The target is a ParB/Sulfiredoxin domain-containing protein from Microbacteriaceae, and the sequence used here may be just one domain of it.

Target: MLWHPDPAAHDYDAAASYLALTIRAKDARRIADRLRAAKSTSFKAKDILRASALPLLPRDNPDVAKQLGRIAVGEPLSPCLIVRGDLAGGRPAQIADGYHRVCASNYIDEDADIPVRIVGL

The binder is a nanobody (VHH) of 121 residues. Positions are counted sequentially along each chain, rather than by an antibody numbering scheme.

Starting design: QVQLVESGGGLVQAGDSLRLSCAASGLTFSTANSGWFRQAPGREREFVASIDRSGKTLYGTDSVKGRFAISRDNAKNTMYLQMNSLKPEDTAVYYCAAAVFYSPYSAKQYWGQGTQVTVSS

Predicted complex (target, then binder):
């Protein structure tokens, strides 16, 4: 699997839009700005899904299938954007952008290192 | 010069089988990721199946996975797509594709010219 070194500019806007469904829009924008400034790191596909309490979407999901096709022909994927969970508070991690890419990567190798940017809430 | 040449397409009836072949010259499938894509008129090209360098297979949907089987013959440098229980919705131009990795971060894509598969009801 190939990965771009940095998320695309529009990925941060997608992340803010996603987060704005659950937190105030101003706070969602602030988190997206912090993600833009965050260092890159990596986590395993299986660990991201488990920490987010999200299912592995089936490969016939149109967006997962699209990512599988990109992987098959060596088209780079964009790194994922994650909001760190709160174990003590029972809040799972949030995949603010890249859920379908995490699912596709898991089908390739559940231990695949997925490049991410991650910040707290 | 890399060439991918598809063969085996044609007009068949629903329920029939076809086997597509992709012969390669100028690249070696055992060292590439390779796969099949299809495009119906007025639709985006979609991922059908792939086989990676280690021989691991992926399918774009569960319907395809249950009916189609991708394989590779390294001695003949040929990739195959066995298509069973064909349905009218499988009607498309089928493309062979390969990705040759030059680094952990880059690949070059190669595409065949396509072979028509038409499934009549």
């Amino acid at each position: 699997m190939l990965w771009h070194p940095d998320p695309a500019a529009h990925d941060y806007d997608a992340a803010a839009s996603y987060l704005a469904l659950t937190i105030r829009a101003k706070d969602a924008r602030r988190i997206a700005d912090r993600l833009r400034a965050a260092k890159s790191t990596s986590f395993k596909a299986k660990d991201i899904l488990r920490a987010s309490a999200l299912p592995l979407l089936p490969r016939d999901n149109p967006d997962v299938a699209k990512q599988l096709g990109r992987i098959a022909v060596g088209e780079p994927l964009s790194p994922c954007l994650i909001v760190r969970g709160d174990l003590a508070g029972g809040r799972p991690a949030q995949i603010a952008d890249g859920y379908h890419r995490v699912c596709a990567s898991n089908y390739i190798d559940e231990d695949a290192d997925i490049p991410v940017r991650i910040v707290g809430l | 010069q890399v060439q991918l040449v598809e063969s085996g397409g044609g007009l068949v009836q629903a329920g029939d089988s076809l086997r597509l072949s992709c012969a390669a010259s100028g690249l070696t499938f055992s060292t590439a990721n390779s796969g099949w894509f299809r495009q119906a008129p007025g639709r985006e090209r979609e991922f059908v199946a792939s086989i990676d360098r280690s021989g691991k297979t992926l399918y774009g949907t569960d319907s395809v996975k249950g009916r189609f089987a991708i394989s590779r013959d390294n001695a003949k440098n040929t990739m195959y797509l066995q298509m069973n229980s064909l349905k009218p919705e499988d009607t498309a131009v089928y493309y062979c594709a390969a990705a040759v990795f030059y680094s952990p971060y880059s690949a070059k894509q190669y595409w065949g010219q396509g072979t028509q598969v038409t499934v009549s009801s």

The binding site centers on a helical stretch of the target that carries Leu68, Gly69, Ala72 and Val73 and runs into a loop at Gly74. Around it lie Ile108 from another helix, Leu2 near the N-terminus, and a loop bearing the charged pair Arg59 and Asp60.

In the starting design, the nanobody's framework residues Phe37 and Phe47 rest on the central helix. CDR2 reaches the target's Ile108, while CDR3 meets its Val73, Gly74 and Leu2. All structures and effects described here come from computation, not from experiment. Each trial mutates the nanobody and is compared with the baseline, the best design up to that point.

## Trial 1: F101Y and A107I

Combining F101Y and A107I in CDR3 gives a predicted loss. Phe101 packs against the target's Leu2 and Gly74, whereas tyrosine, with its added hydroxyl, keeps only Leu2. The binder's Ala107 just grazes those same target residues, and the larger isoleucine packs against both. Closer packing at one position evidently does not guarantee a better design, though either mutation could be responsible. The starting design remains the baseline.

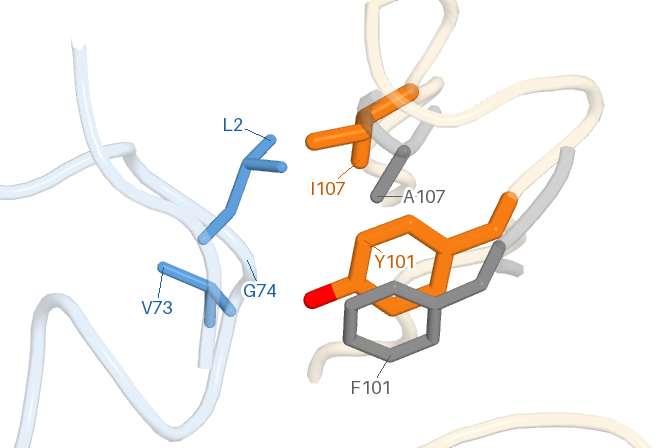
A107I and F101Y near the target's Leu2, Val73 and Gly74, with old side chains in gray, new ones in orange and target residues in blue. In every panel, a dashed line is a polar contact in that particular model; some don't hold up in repeat predictions, and the text doesn't count them.

## Trial 2: Y105N and A107D

With Y105N and A107D, the design comes out far behind in the prediction. In the baseline, both CDR3 positions brush the target's Leu2, and Ala107 also brushes Gly74. The variant has no reliable pose, so its contacts cannot be read. One plausible problem is the aspartate, since a charge is costly to shield from water against a leucine and a glycine. Both mutations are dropped.

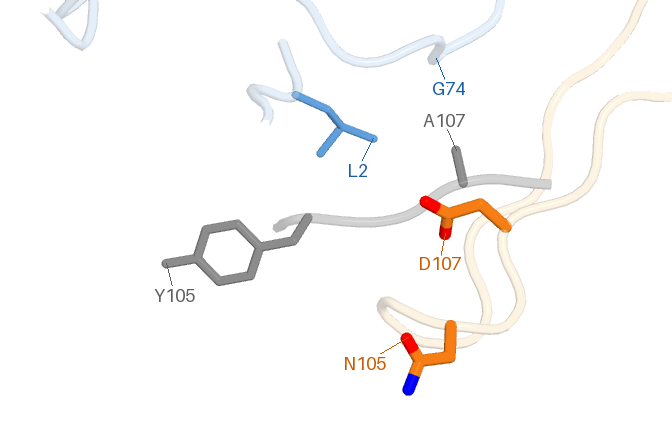
A107D and Y105N with the target's Leu2 and Gly74.

## Trial 3: Y105A and A107R

The pair Y105A and A107R is inferior by the score. It removes the aromatic ring near the target's Leu2 and puts a long, positive side chain where alanine sat beside Gly74. Again the model cannot place the binder with confidence. Charges of both signs at binder position 107 have now appeared in losing designs, which suggests a poor fit there, but Tyr105 was replaced each time too. The baseline stands.

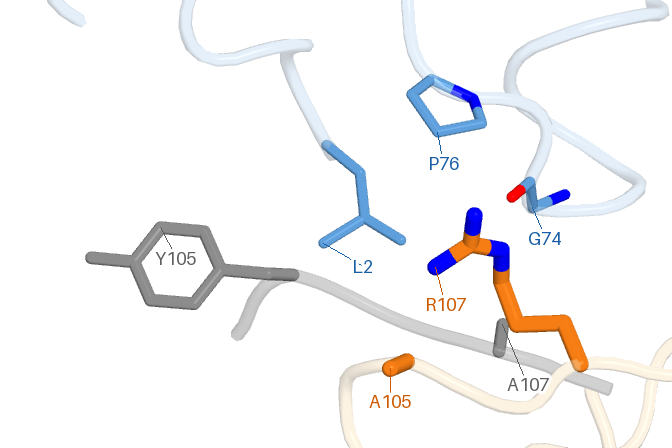
A107R and Y105A alongside the target's Leu2, Gly74 and Pro76.

## Trial 4: A99W and S103A

A large predicted loss follows from A99W and S103A, both in CDR3. Ser103 has no consistent contact with the target, but Ala99 sits directly against its Val73. No dependable pose emerges for the variant. The likelier cause is the tryptophan, whose double ring may not fit where a methyl group meets the helix, although it is not tested alone. Neither mutation is kept.

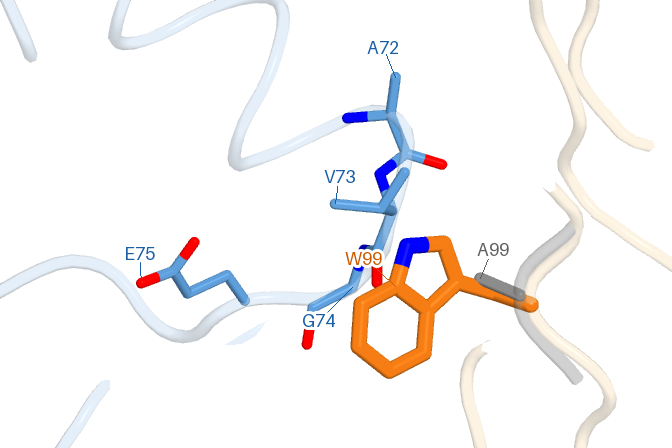
A99W near the target's Ala72, Val73, Gly74 and Glu75, with the variant laid onto the earlier design's pose.

## Trial 5: L58F and F101M

Making L58F in CDR2 and F101M in CDR3 leaves the design far inferior by the score. Leu58 normally lies against the target's Leu68 and Ile108, and Phe101 against its Leu2 and Gly74. Both replacements are hydrophobic, yet the binder's placement becomes uncertain. Shape may be the issue, as one position gains a rigid ring and the other trades a ring for a flexible chain. The baseline is unchanged.

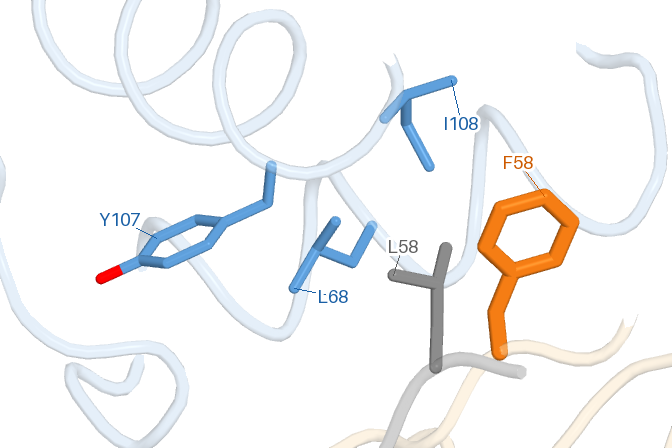
L58F with the target's Leu68, Tyr107 and Ile108.

## Trial 6: A97N and S106L

The CDR3 mutations A97N and S106L come out behind in the prediction. Asparagine at 97 touches the target's Val73 only lightly, as alanine did, so it brings a polar amide near a nonpolar side chain for no visible return. Leucine at 106 loses the faint contact that serine had with the target's Leu2. These small shifts do not clearly explain the loss, and the pair is discarded.

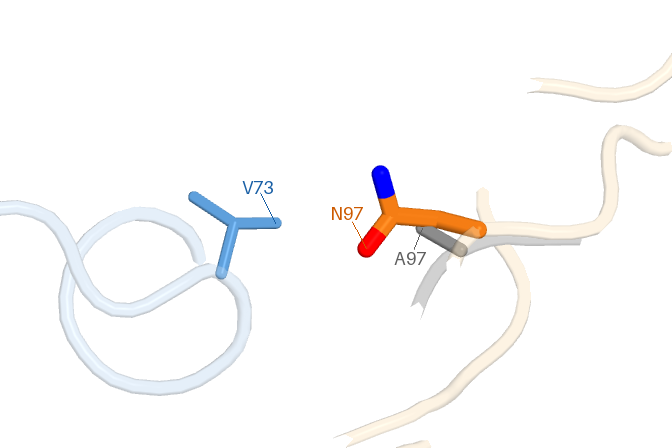
A97N beside the target's Val73.

## Trial 7: S106E

On its own, S106E leaves the score essentially level. Glutamate skims the target's Leu2 just as serine does. This CDR3 position probably stays exposed enough for water to surround a charge, without offering it a partner. The baseline keeps Ser106.

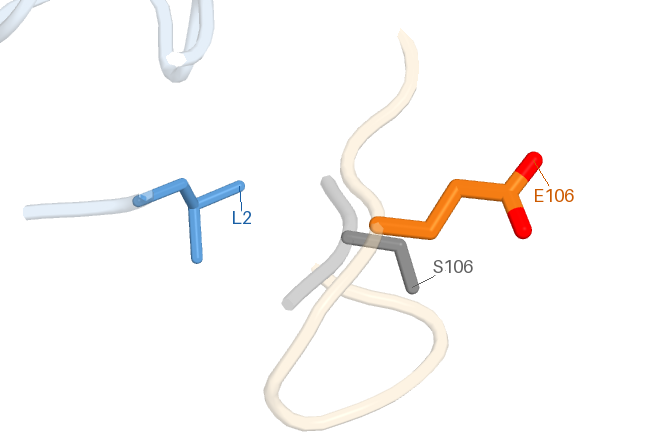
S106E and the target's Leu2.

## Trial 8: S50G

The single CDR2 mutation S50G is a predicted loss. Ser50 makes a light contact with the target's Ala72, and glycine, having no side chain, gives it up. Removing the side chain may leave a gap against the helix or loosen the binder's own strand. Serine stays in the baseline.

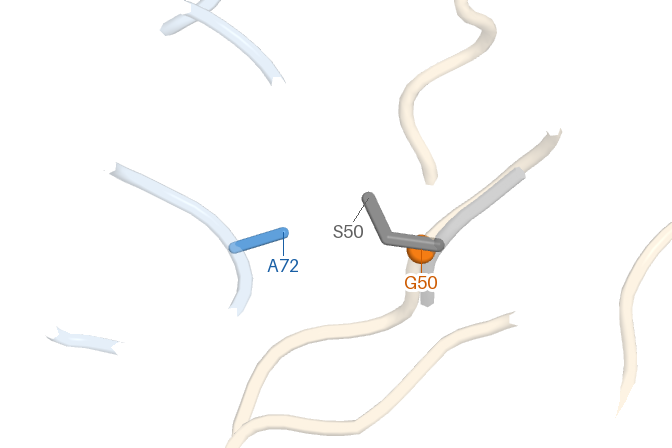
S50G opposite the target's Ala72.

## Trial 9: S34G and Y105K

Together, S34G in CDR1 and Y105K in CDR3 come out ahead in the prediction. Position 34 makes no lasting target contact before or after, and lysine at 105 brushes the target's Leu2 much as tyrosine did. Elsewhere, the binder's Phe47 stops packing on the target's Ala72, and Phe101 stops packing on Gly74.

The contacts do not account for the gain, and neither mutation can be credited alone. The result does show that the design can do without a ring at 105. Both mutations enter the baseline.

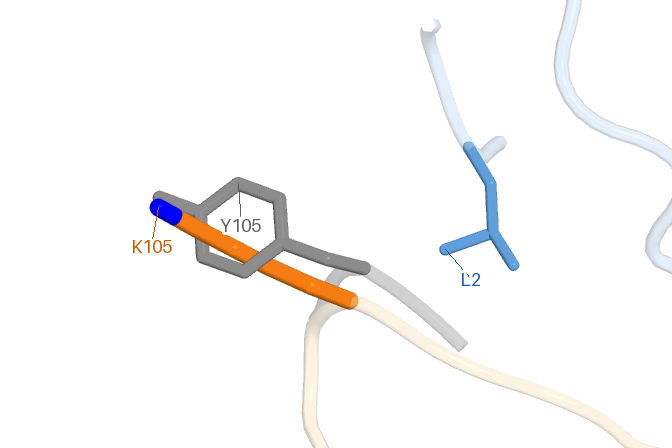
Y105K next to the target's Leu2.

## Trial 10: L58V

L58V is superior by the score. In the current baseline, Leu58 of CDR2 packs only on the target's Ile108, while the shorter valine meets both Leu68 and Ile108. Other positions gain too: the binder's Phe47 returns to the target's Ala72, Lys56 packs on Ile108, and Ala107 packs on Gly74.

A compact, branched side chain seems to let the two surfaces settle together, which would also fit the poor showing of the variant with phenylalanine here. Val58 is carried forward.

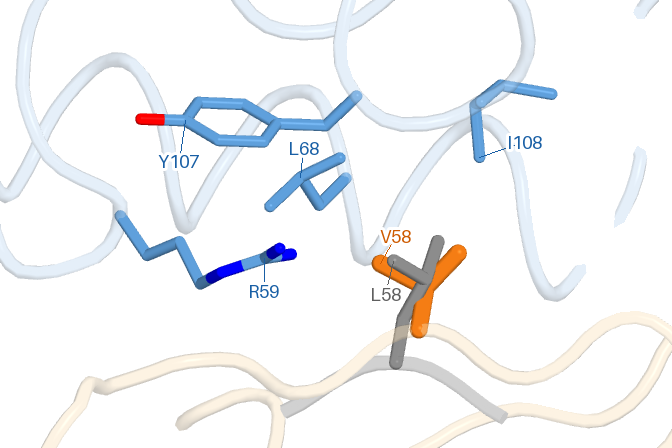
L58V among the target's Arg59, Leu68, Tyr107 and Ile108.

## Trial 11: P104T and S106E

Pairing P104T with S106E brings neither a predicted gain nor a loss. Both CDR3 positions have only a glancing contact with the target's Leu2, with either the old or the new side chains. Glutamate at 106 is again tolerated without benefit, and the baseline stays as it is.

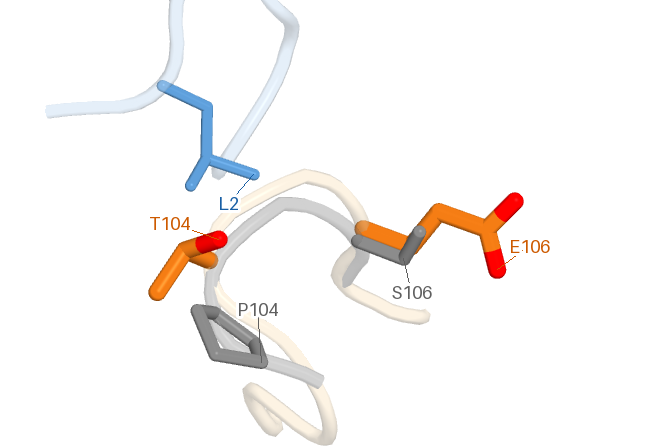
P104T and S106E with the target's Leu2.

## Trial 12: Y102L and P104T

Y102L with P104T comes out about even in the prediction. Neither tyrosine nor leucine at 102 holds a contact with the target, and threonine at 104 keeps proline's marginal touch on the target's Leu2. This part of CDR3 appears to contribute little to the interface. Neither mutation is adopted.

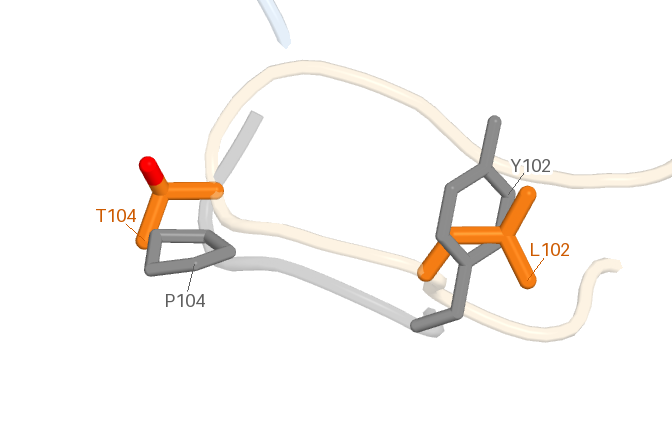
P104T and Y102L, with no target residue close enough to be drawn.

## Trial 13: P104T

P104T alone is roughly equal to the baseline by the score. The faint contact with the target's Leu2 persists. Proline restricts the backbone far more than threonine does, so that rigidity seems unimportant here. The tie also makes it unlikely that the previous two pairs hid large opposing effects. Pro104 is retained.

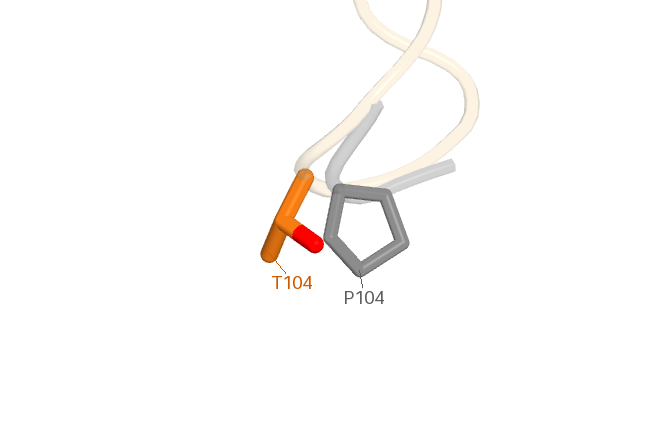
P104T, with no target residue near enough to appear.

## Trial 14: V58F and A99Y

Introducing V58F in CDR2 and A99Y in CDR3 produces a large predicted loss. The nanobody takes a different pose. Position 58 leaves the target's Leu68 and Ile108 and lands on Val73, Gly74 and Glu75. Position 99 leaves Val73 for the target's Met1 and Trp3, and hydrogen bonds to the backbone of Asp113.

Those new contacts do not make up for the original arrangement. As in trials 4 and 5, aromatic rings at these positions may be too bulky for that fit, though their separate effects are unknown. The baseline keeps Val58 and Ala99.

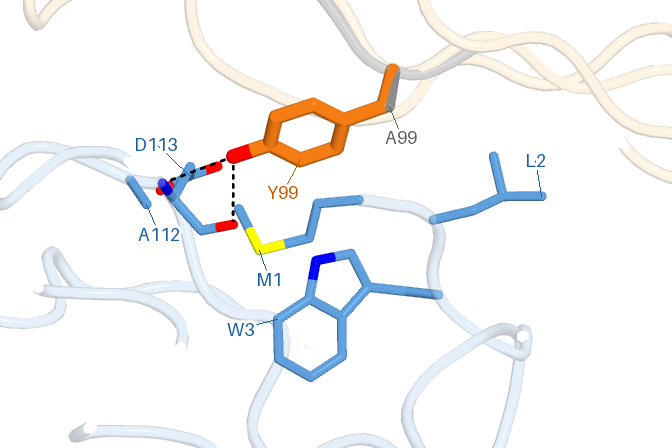
A99Y with the target's Met1, Leu2, Trp3, Ala112 and Asp113, the old binder laid onto the new pose.

## Trial 15: S50L and D52N

The CDR2 mutations S50L and D52N give a predicted gain. Ser50 by now packs on the target's Ala72, and leucine extends that contact to Ile108. Asp52 has no stable target contact, while the neutral asparagine lightly touches Ile108. Leucine plausibly fills nonpolar space between the helices, in keeping with the loss from glycine, but removing the neighboring charge may also help.

The rest of the interface adjusts. The binder's Asn33 hydrogen bonds to the backbone of the target's Ile71, Val58 reaches the target's Tyr107, and the binder's Gly60 forms a backbone-to-backbone hydrogen bond with the target's Asp60. The binder's Asp62 no longer sits close to the like charge of that aspartate. In exchange, Phe47 loses its packing on Ala72, and Lys56 its hydrogen bond to the Ile108 backbone. Both mutations are kept.

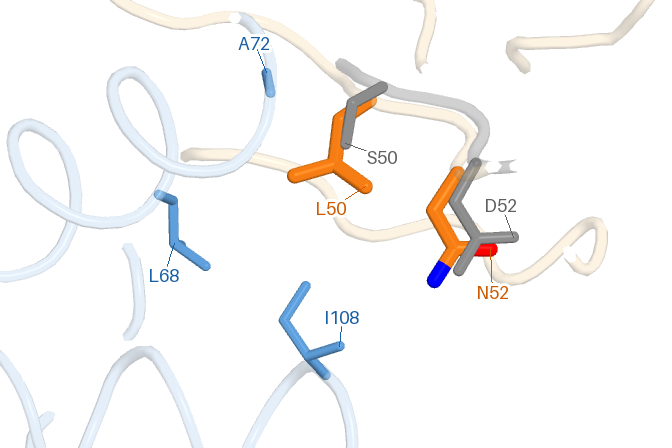
S50L and D52N with the target's Leu68, Ala72 and Ile108.

## The resulting design

The best design overall is the one from trial 15, carrying S34G, S50L, D52N, L58V and Y105K. It comes out far ahead of the start in the prediction, and its interface is modelled with confidence.

Final design: QVQLVESGGGLVQAGDSLRLSCAASGLTFSTANGGWFRQAPGREREFVALINRSGKTVYGTDSVKGRFAISRDNAKNTMYLQMNSLKPEDTAVYYCAAAVFYSPKSAKQYWGQGTQVTVSS

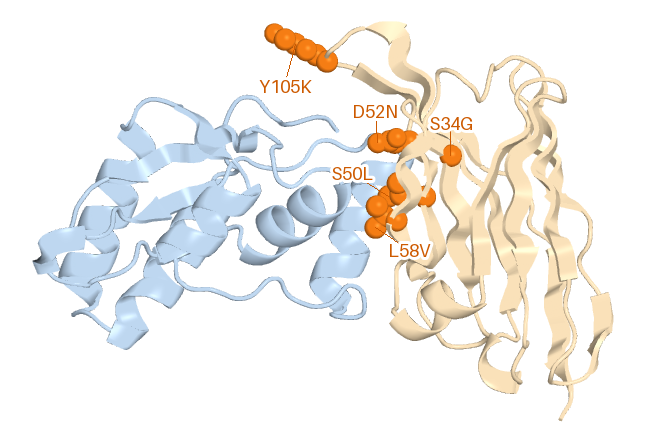
The whole final complex, with the target in pale blue, the binder in pale orange and the side chains that differ from the start as orange spheres.

## What this target wants

The predictions favor a closely fitted hydrophobic surface over the target's Leu68, Gly69, Ala72, Val73 and Ile108. On the binder, Phe37 and Phe47 cover the central helix, and Ala99, Gln109 and Trp111 gather around Val73. In CDR2, the preferred arrangement is a compact valine at 58 and a leucine at 50 with a neutral asparagine at 52. In CDR3, Phe101 rests on the target's Leu2 and a small Ala107 on its Gly74.

Polar contacts border this core in the model. The binder's Asn33 and Gly60 bond to the target's backbone, Gln109 hydrogen bonds to the target's Glu75, and Asp62 forms a salt bridge with its Arg59, although the binder's Lys65 remains near that same positive charge.

The predictions argue against glycine at binder position 50. They also disfavor aromatic rings at 58 or 99 and bulky or charged residues at 107, though these were only tried alongside other mutations. Positions 102, 104 and 106 tolerate some substitutions but show no predicted gain from them.